Side-chain swaps in a minibinder against xanthine phosphoribosyltransferase

The site on this Bacillota xanthine phosphoribosyltransferase poses a mixed chemical problem. Its strands present nonpolar side chains and backbone hydrogen-bonding groups, while neighboring loops carry charges, so a binder must cover greasy surface without burying polar groups unpartnered.

Target sequence: MVSRDFLSPADRVLIIDDFLANGEALKGLISLAEQAGAVVVGAGVAVEKAFQPGGEAVRAMGYRVKALARIRSMEDGKITFC

Starting minibinder, 71 residues: QSPLEKVLINLGARSPEEYVEYREPAIEALKRVLRKRYPNAKIIVGPPSKGEPIPPEIAESAVEAAREIEQ

Here is the predicted structure of the unmutated complex.
């Protein structure tokens, strides 16, 4: 849970998470920060499943997303990276 | 089994102890990378994921990316 004690309209916020897949967790964190009045300047994730919709959706909303590893596909026991 | 391989397997396994070992280095690497661009931003770290295990090859790639950023 994000503490409201330290978020205000003057705050710039960076969101960091371990995975980005369907994007609901990241969108939720962005929404909480913005409801507190803060500005979300970007997000970072360790692993992005680029074959799922979350990464595209969050970037289309105008947020910068940095991923340490981006997975293009996971088919037939084969993993390819972007 | 090297320590790096165990970290890679733990990224795919969802036990809290193993997941924390991998997650923290990646989170710290992300903080360093993004802090250069946003030196004054407040950082919010999401809760640990409970998703499906990640195959070892994917975990290895993420750990290598984090190590490259640390250099």
């Amino acid at each position: 849970m994000v503490s409201r004690d330290f978020l205000s309209p003057a705050d710039r916020v960076l969101i960091i998470d371990d995975f980005l897949a369907n994007g609901e967790a990241l969108k939720g964190l962005i929404s909480l920060a913005e409801q507190a009045g803060a500005v979300v300047v970007g997000a970072g994730v360790a692993v992005e499943k680029a074959f799922q919709p979350g990464g595209e959706a969050v970037r289309a909303m105008g947020y910068r997303v940095k991923a340490l590893a981006r997975i293009r596909s996971m088919e037939d026991g084969k993993i390819t990276f972007c | 089994q090297s320590p790096l391989e165990k970290v890679l397997i733990n990224l795919g396994a969802r036990s809290p102890e193993e997941y924390v070992e991998y997650r923290e280095p990646a989170i710290e690497a992300l903080k360093r990378v993004l802090r250069k661009r946003y030196p004054n931003a407040k950082i919010i770290v999401g809760p640990p994921s409970k998703g499906e295990p990640i195959p070892p090859e994917i975990a290895e790639s993420a750990v290598e990316a984090a190590r490259e950023i640390e250099q």

All structures here are modeled, and every effect on binding is a prediction drawn from them rather than a measurement. Each mutant is made from the best design so far, called the template, and compared with it. Residues belong to the binder unless marked as the target's.

1. L34V/K42Y/P55Y seems to hurt predicted binding severely. In the template, L34 rests on target L14, I16 and K66, and P55 on target M74 and I79. K42, on the binder's strand, forms a salt bridge with target D11 and a hydrogen bond to the backbone of target F6. Tyrosine cannot supply that charge, but the mutant cannot be placed reliably on the target, so the cause remains open.

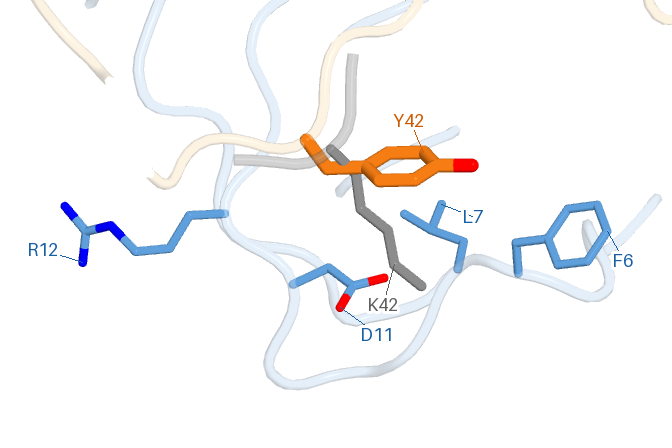
K42Y is shown with the old side chain gray, the new one orange, and target F6, L7, D11 and R12 blue. Only one of the repeated predictions is pictured each time, with dashes for its possible hydrogen bonds; only those that persist from model to model count as bonds in the text.

2. The binder bearing L30N/A41S/I58V is predicted to engage the target less tightly than the template does. L30, in helix 2, covers target I16, G44, V45, A46 and L68, of which asparagine retains only I16 and L68. S41 meets target L14, and V58 trades target M74 for V47. An amide on a nonpolar patch is a plausible cost, although no swap is isolated.

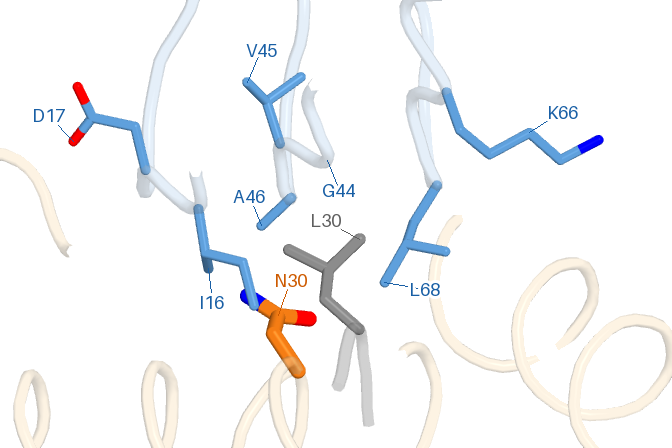
L30N is shown with target I16, G44, V45, A46 and L68.

3. Judged against the template, E21R/P53I/I58Y/V63A confers improved predicted binding and becomes the new template. In helix 3, Y58 keeps the isoleucine's contacts with target M74 and I79, leaves target I71 and F81, and reaches target E75, G77 and K78, hydrogen-bonding to the E75 backbone. In helix 1, L8 gains target F81 and L11 gains target V47. The other swapped positions make no lasting contact, but may contribute indirectly.

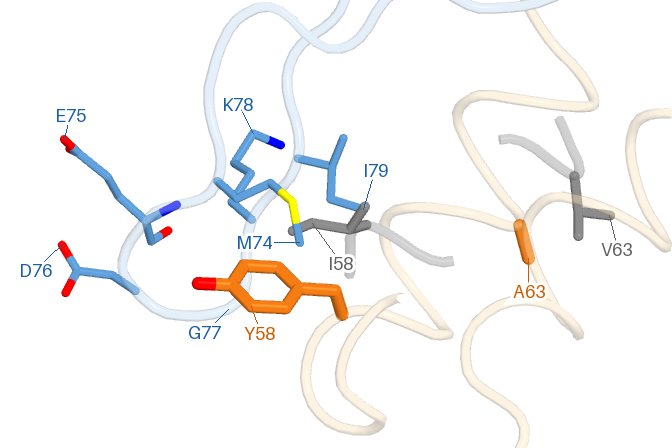
I58Y and V63A are shown with target M74 through I79, the old binder overlaid on the new pose.

4. L4I/L30F/A41I registers as a large predicted regression from the template. I4 and F30 keep their predecessors' partners, while I41 presses on target R12, V13 and L14, which alanine only grazes. Elsewhere, I27 loses target I16 and L34 loses target K66. Added bulk at 30 or 41 may prop helix 2 away from the surface.

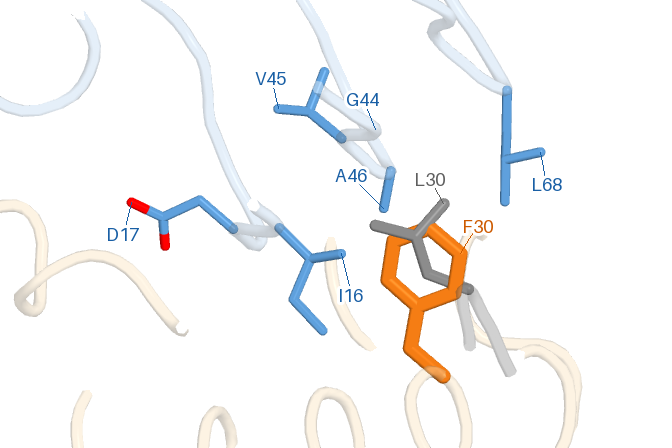
L30F is shown with target I16, G44, V45 and L68.

5. If L4M/A41M/E57A is introduced, binding is expected to be impaired. M4 still meets target L68, and position 57 still only brushes target G77. M41 extends from its loop onto target R12, L14 and V41, while Y38 loses target V41 and I43 loses target L14. The methionine appears to compete with its neighbors for surface they already cover.

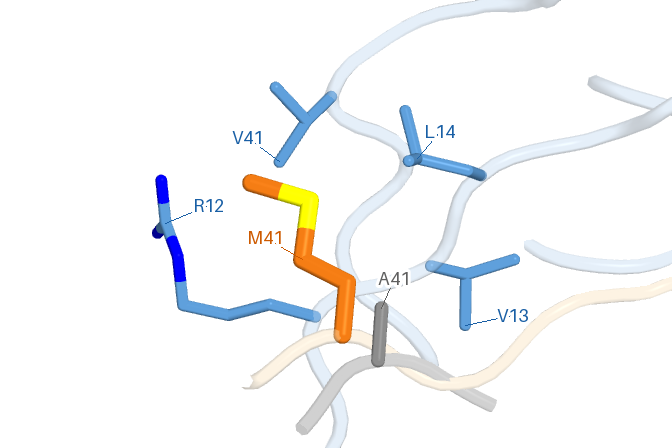
A41M is shown with target R12, V13, L14 and V41.

6. L30Q/K42L/I54Y seems to hurt predicted binding. Q30 gains a hydrogen bond to the backbone of target A46, and Y54 moves from target F19 to target I71, M74 and I79. L42 preserves backbone pairing with target R12 and L14, but forfeits the salt bridge to target D11 and the hydrogen bond to target F6. Those losses, with the cost of burying an amide at 30, may outweigh the gains.

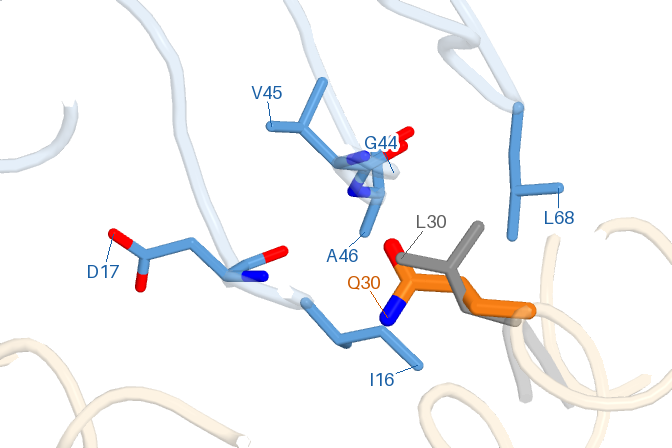
L30Q is shown with target I16, V45, A46 and L68.

7. The binder bearing L30I/E57D/Y58L is predicted to engage the target about as tightly as the template, which is retained. I30 covers the same target I16, G44, V45 and L68 as leucine, consistent with a patch suited to a medium aliphatic chain. D57 remains peripheral. L58 gives up the hydrogen bond to target E75 but stays against target M74, G77, K78 and I79.

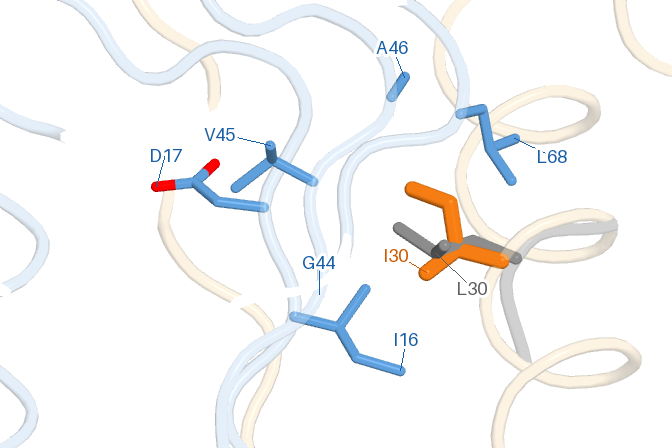
L30I is shown with target I16, G44, V45 and L68.

8. Judged against the template, K6P/I9Q/I44L confers improved computed binding and is carried forward. Positions 6 and 9, in helix 1, have no persistent target partner before or after. L44 keeps the strand's backbone hydrogen bonds to target L14 and I16 and its contact with target V2, but leaves target L7 and V13. R37 gains contact with target R64. These contacts do not explain the improvement.

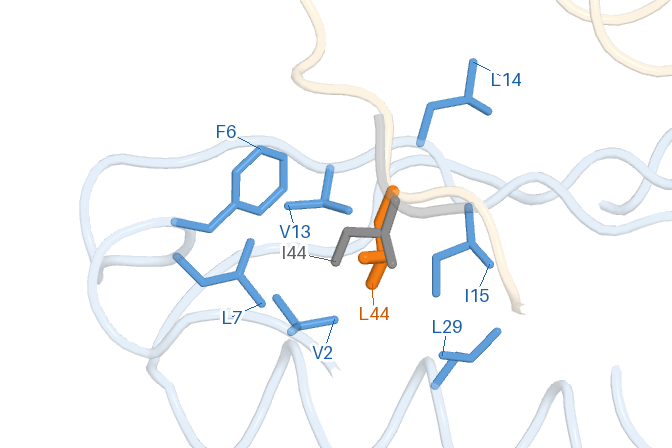
I44L is shown with target V2, L7, V13 and L14.

9. Y38K/L44I/Y58F/A65F marks a steep predicted regression from the template. K38 holds target L14 but loses target V41, while I44 recovers target L7 and V13. F58 loses the tyrosine's hold on the target loop, and F65 lacks even the alanine's glancing contact with target F81. Displacement of helix 3 and poorer nonpolar cover at 38 are both possible causes.

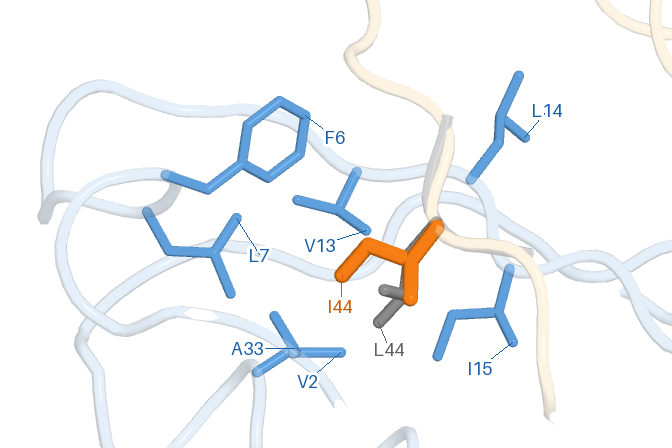
L44I is shown with target V2, L7, V13 and L14.

10. If L11V/A41Y/Y58A/S61G is introduced, the prediction is severe impairment. V11 no longer reaches target F19, V47 or F81. G61 loses the serine's packing on target K78 and I79 and its hydrogen bond to the I79 backbone. A58 shifts to target V47 and F81, while Y41 spreads over target R12, L14 and V41. Shortening several side chains together probably unseats helices 1 and 3, though bulk at 41 may also matter.

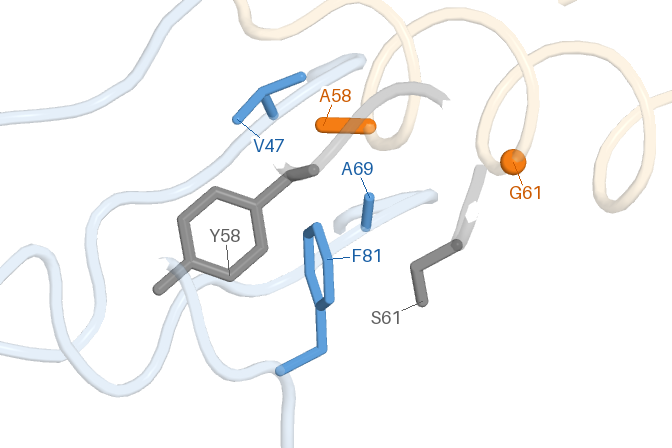
Y58A and S61G are shown with target V47, A69 and F81, the old binder overlaid on the new pose.

11. L30K/R37M/L44H/P55A seems to hurt predicted binding greatly. No dependable bound arrangement emerges, so the new contacts are unknown. M37 removes a positive charge near target R64, which might be helpful alone, and P55 has little contact to lose. However, K30 puts a charge where leucine covers target I16 and L68, and H44 adds polarity where leucine meets target V2. Either could be costly to bury.

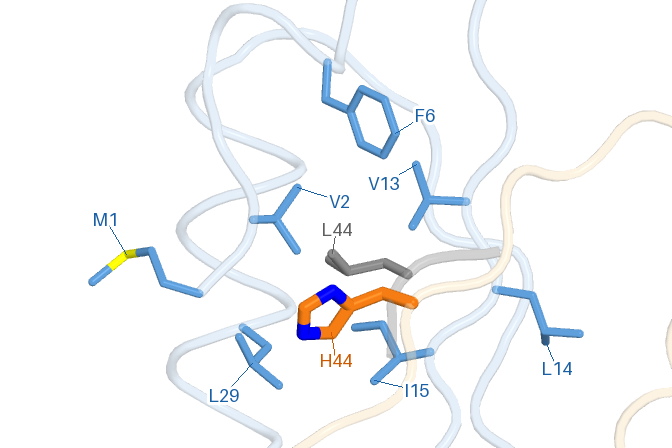
L44H is shown with target V2, F6, V13 and L14.

12. The binder bearing N10L is predicted to engage the target more tightly than the template does, and replaces it. The asparagine in helix 1 has no stable partner, whereas leucine lies against target F19. L11 releases that ring and S49 loses a backbone hydrogen bond to target D18, while Y19 gains packing on target D18 and I27 on target D17. The gain belongs to this single swap, probably because leucine suits the aromatic surface.

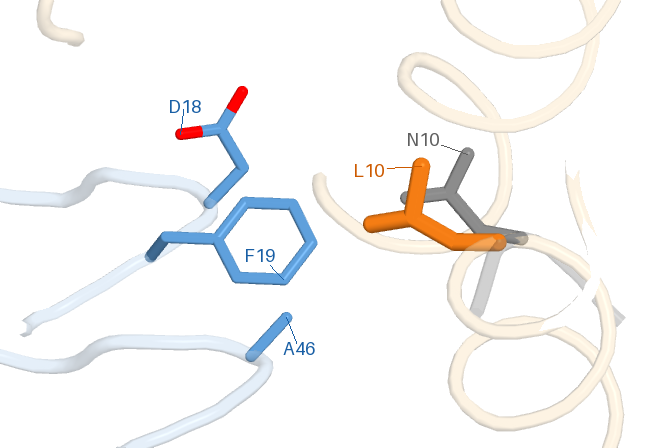
N10L is shown with target D18, F19 and A46.

13. Judged against the template, Y58I confers essentially no change in predicted binding and is not adopted. Isoleucine cannot make the tyrosine's hydrogen bonds to the backbone of target M74 and E75, but still contacts target M74, G77, K78 and I79. Those bonds appear to add little net benefit, perhaps because water can satisfy the same groups.

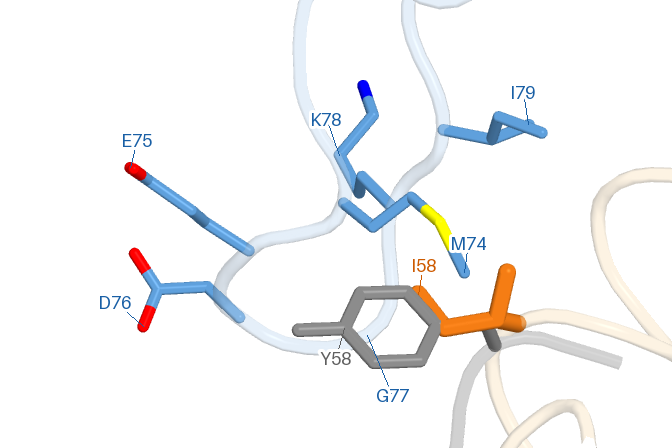
Y58I is shown with target M74 through I79.

14. Y58D registers as no appreciable predicted change from the template, which again stays. Aspartate merely grazes target G77, and S61 loses its packing on target K78 and I79, while I69 gains target F81. The contacts do not account for this tolerance. Tyrosine appears dispensable here, which cautions against crediting it for the gain in mutant 3.

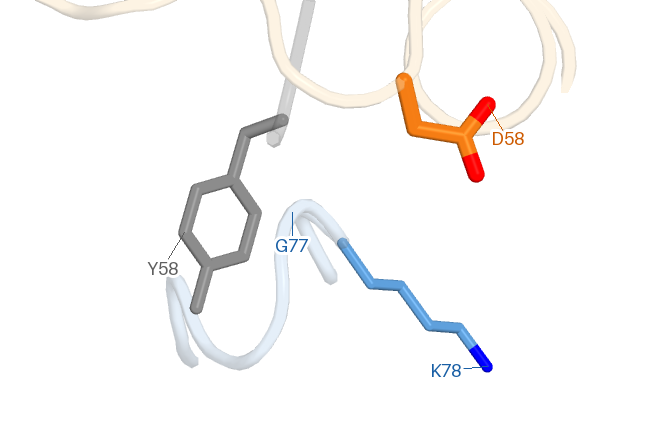
Y58D is shown with target G77 and K78, the old binder overlaid on the new pose.

15. If I53G/P55N/A66F is introduced, binding is expected to improve, and this mutant becomes the template. N55 settles against target M74, which proline only brushes, and G53 comes just within reach of target F19. Position 66 stays out of contact. E64 gains a salt bridge to target K78, E57 meets target G77, and L11 trades target V47 for I79. A more flexible loop may let helix 3 seat better, though the swaps cannot be separated.

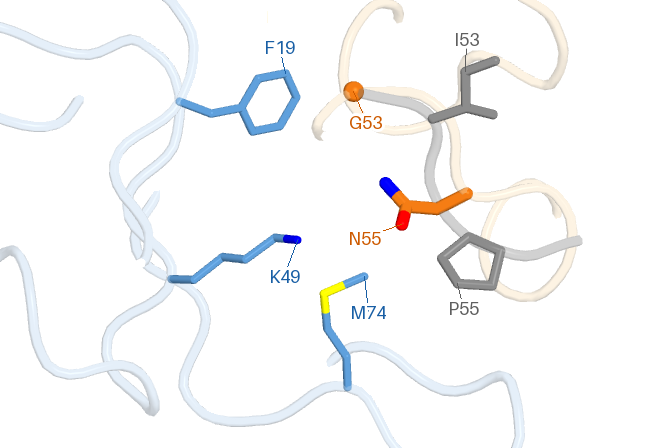
P55N and I53G are shown with target F19, K49 and M74.

16. I43R seems not to matter for predicted binding, and the template is kept. Isoleucine on the strand contacts target L14 and I16, whereas arginine retains only I16, which the binder's L34 now leaves. The arginine's aliphatic stem may replace enough of the packing while its charge stays solvated.

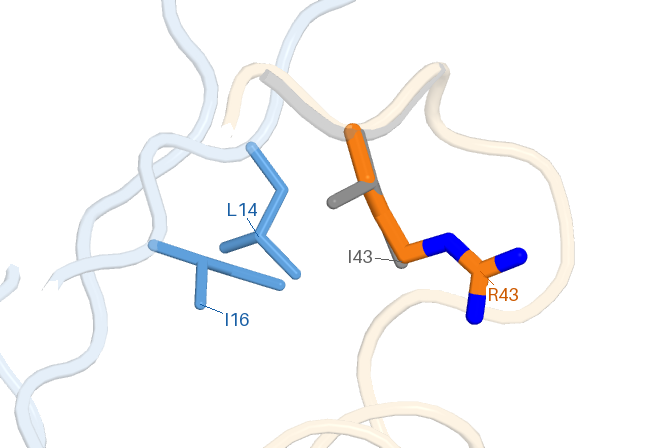
I43R is shown with target L14 and I16.

17. The binder bearing R23K/Y38N/L44K is predicted to engage the target far less tightly than the template does. R23, in helix 2, bridges target D17 and D18, but lysine pairs only with D18. N38 loses target V41. K44 keeps the backbone pairing while bringing a charged side chain against target L7 and V13. Reduced charge pairing, lost aromatic cover and a poorly placed lysine could each contribute.

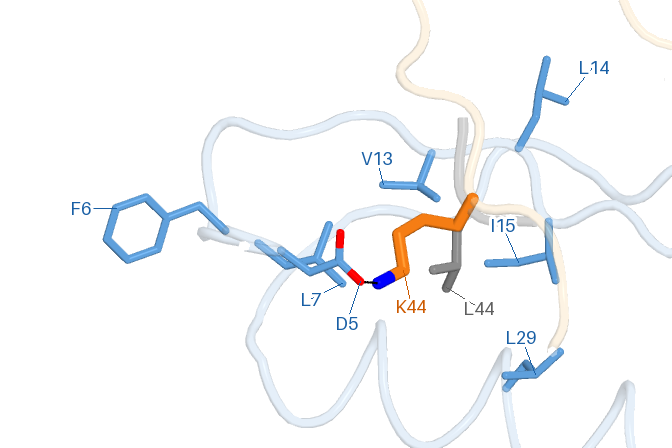
L44K is shown with target F6, L7, V13 and L14.

The best design is mutant 15, whose predicted binding is far better than that of the start and whose interface is modeled with confidence. It carries K6P/I9Q/N10L/E21R/I44L/P53G/P55N/I58Y/V63A/A66F, accumulated through mutants 3, 8, 12 and 15.

Final sequence: QSPLEPVLQLLGARSPEEYVRYREPAIEALKRVLRKRYPNAKILVGPPSKGEGINPEYAESAAEAFREIEQ

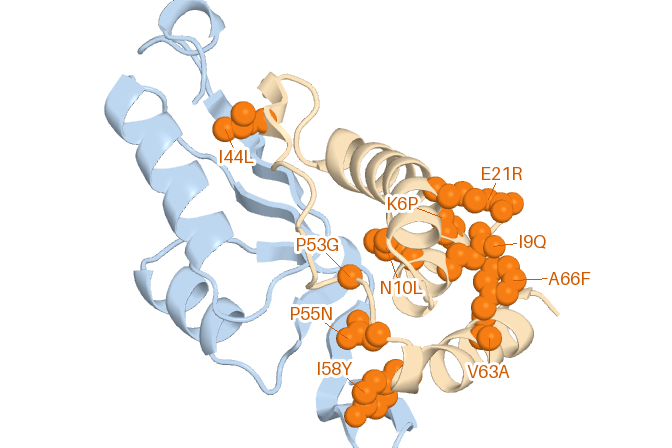
The final complex is shown with the target pale blue, the binder pale orange, and side chains that differ from the start as orange spheres.

The predictions favor a binder that pairs its backbone at 42, 44 and 46 with target R12, L14 and I16, and covers the target's strands with nonpolar side chains at 27, 30, 34 and 38. Leucine or isoleucine suits 30, and leucine at 10, against target F19, is the only gain traced to a single swap. Around this core, the favored designs pair R23 with target D17 and D18, K42 with target D11 and, in the best, E64 with target K78. L11 and S61 hold the region around target I79, while 43 and 58 tolerate quite different side chains.

The predictions disfavor polar or aromatic residues at 30, anything larger than alanine at 41, polar or charged residues at 44, and replacement of Y38 or K42. Each of these cautions is an inference from mutants carrying several swaps.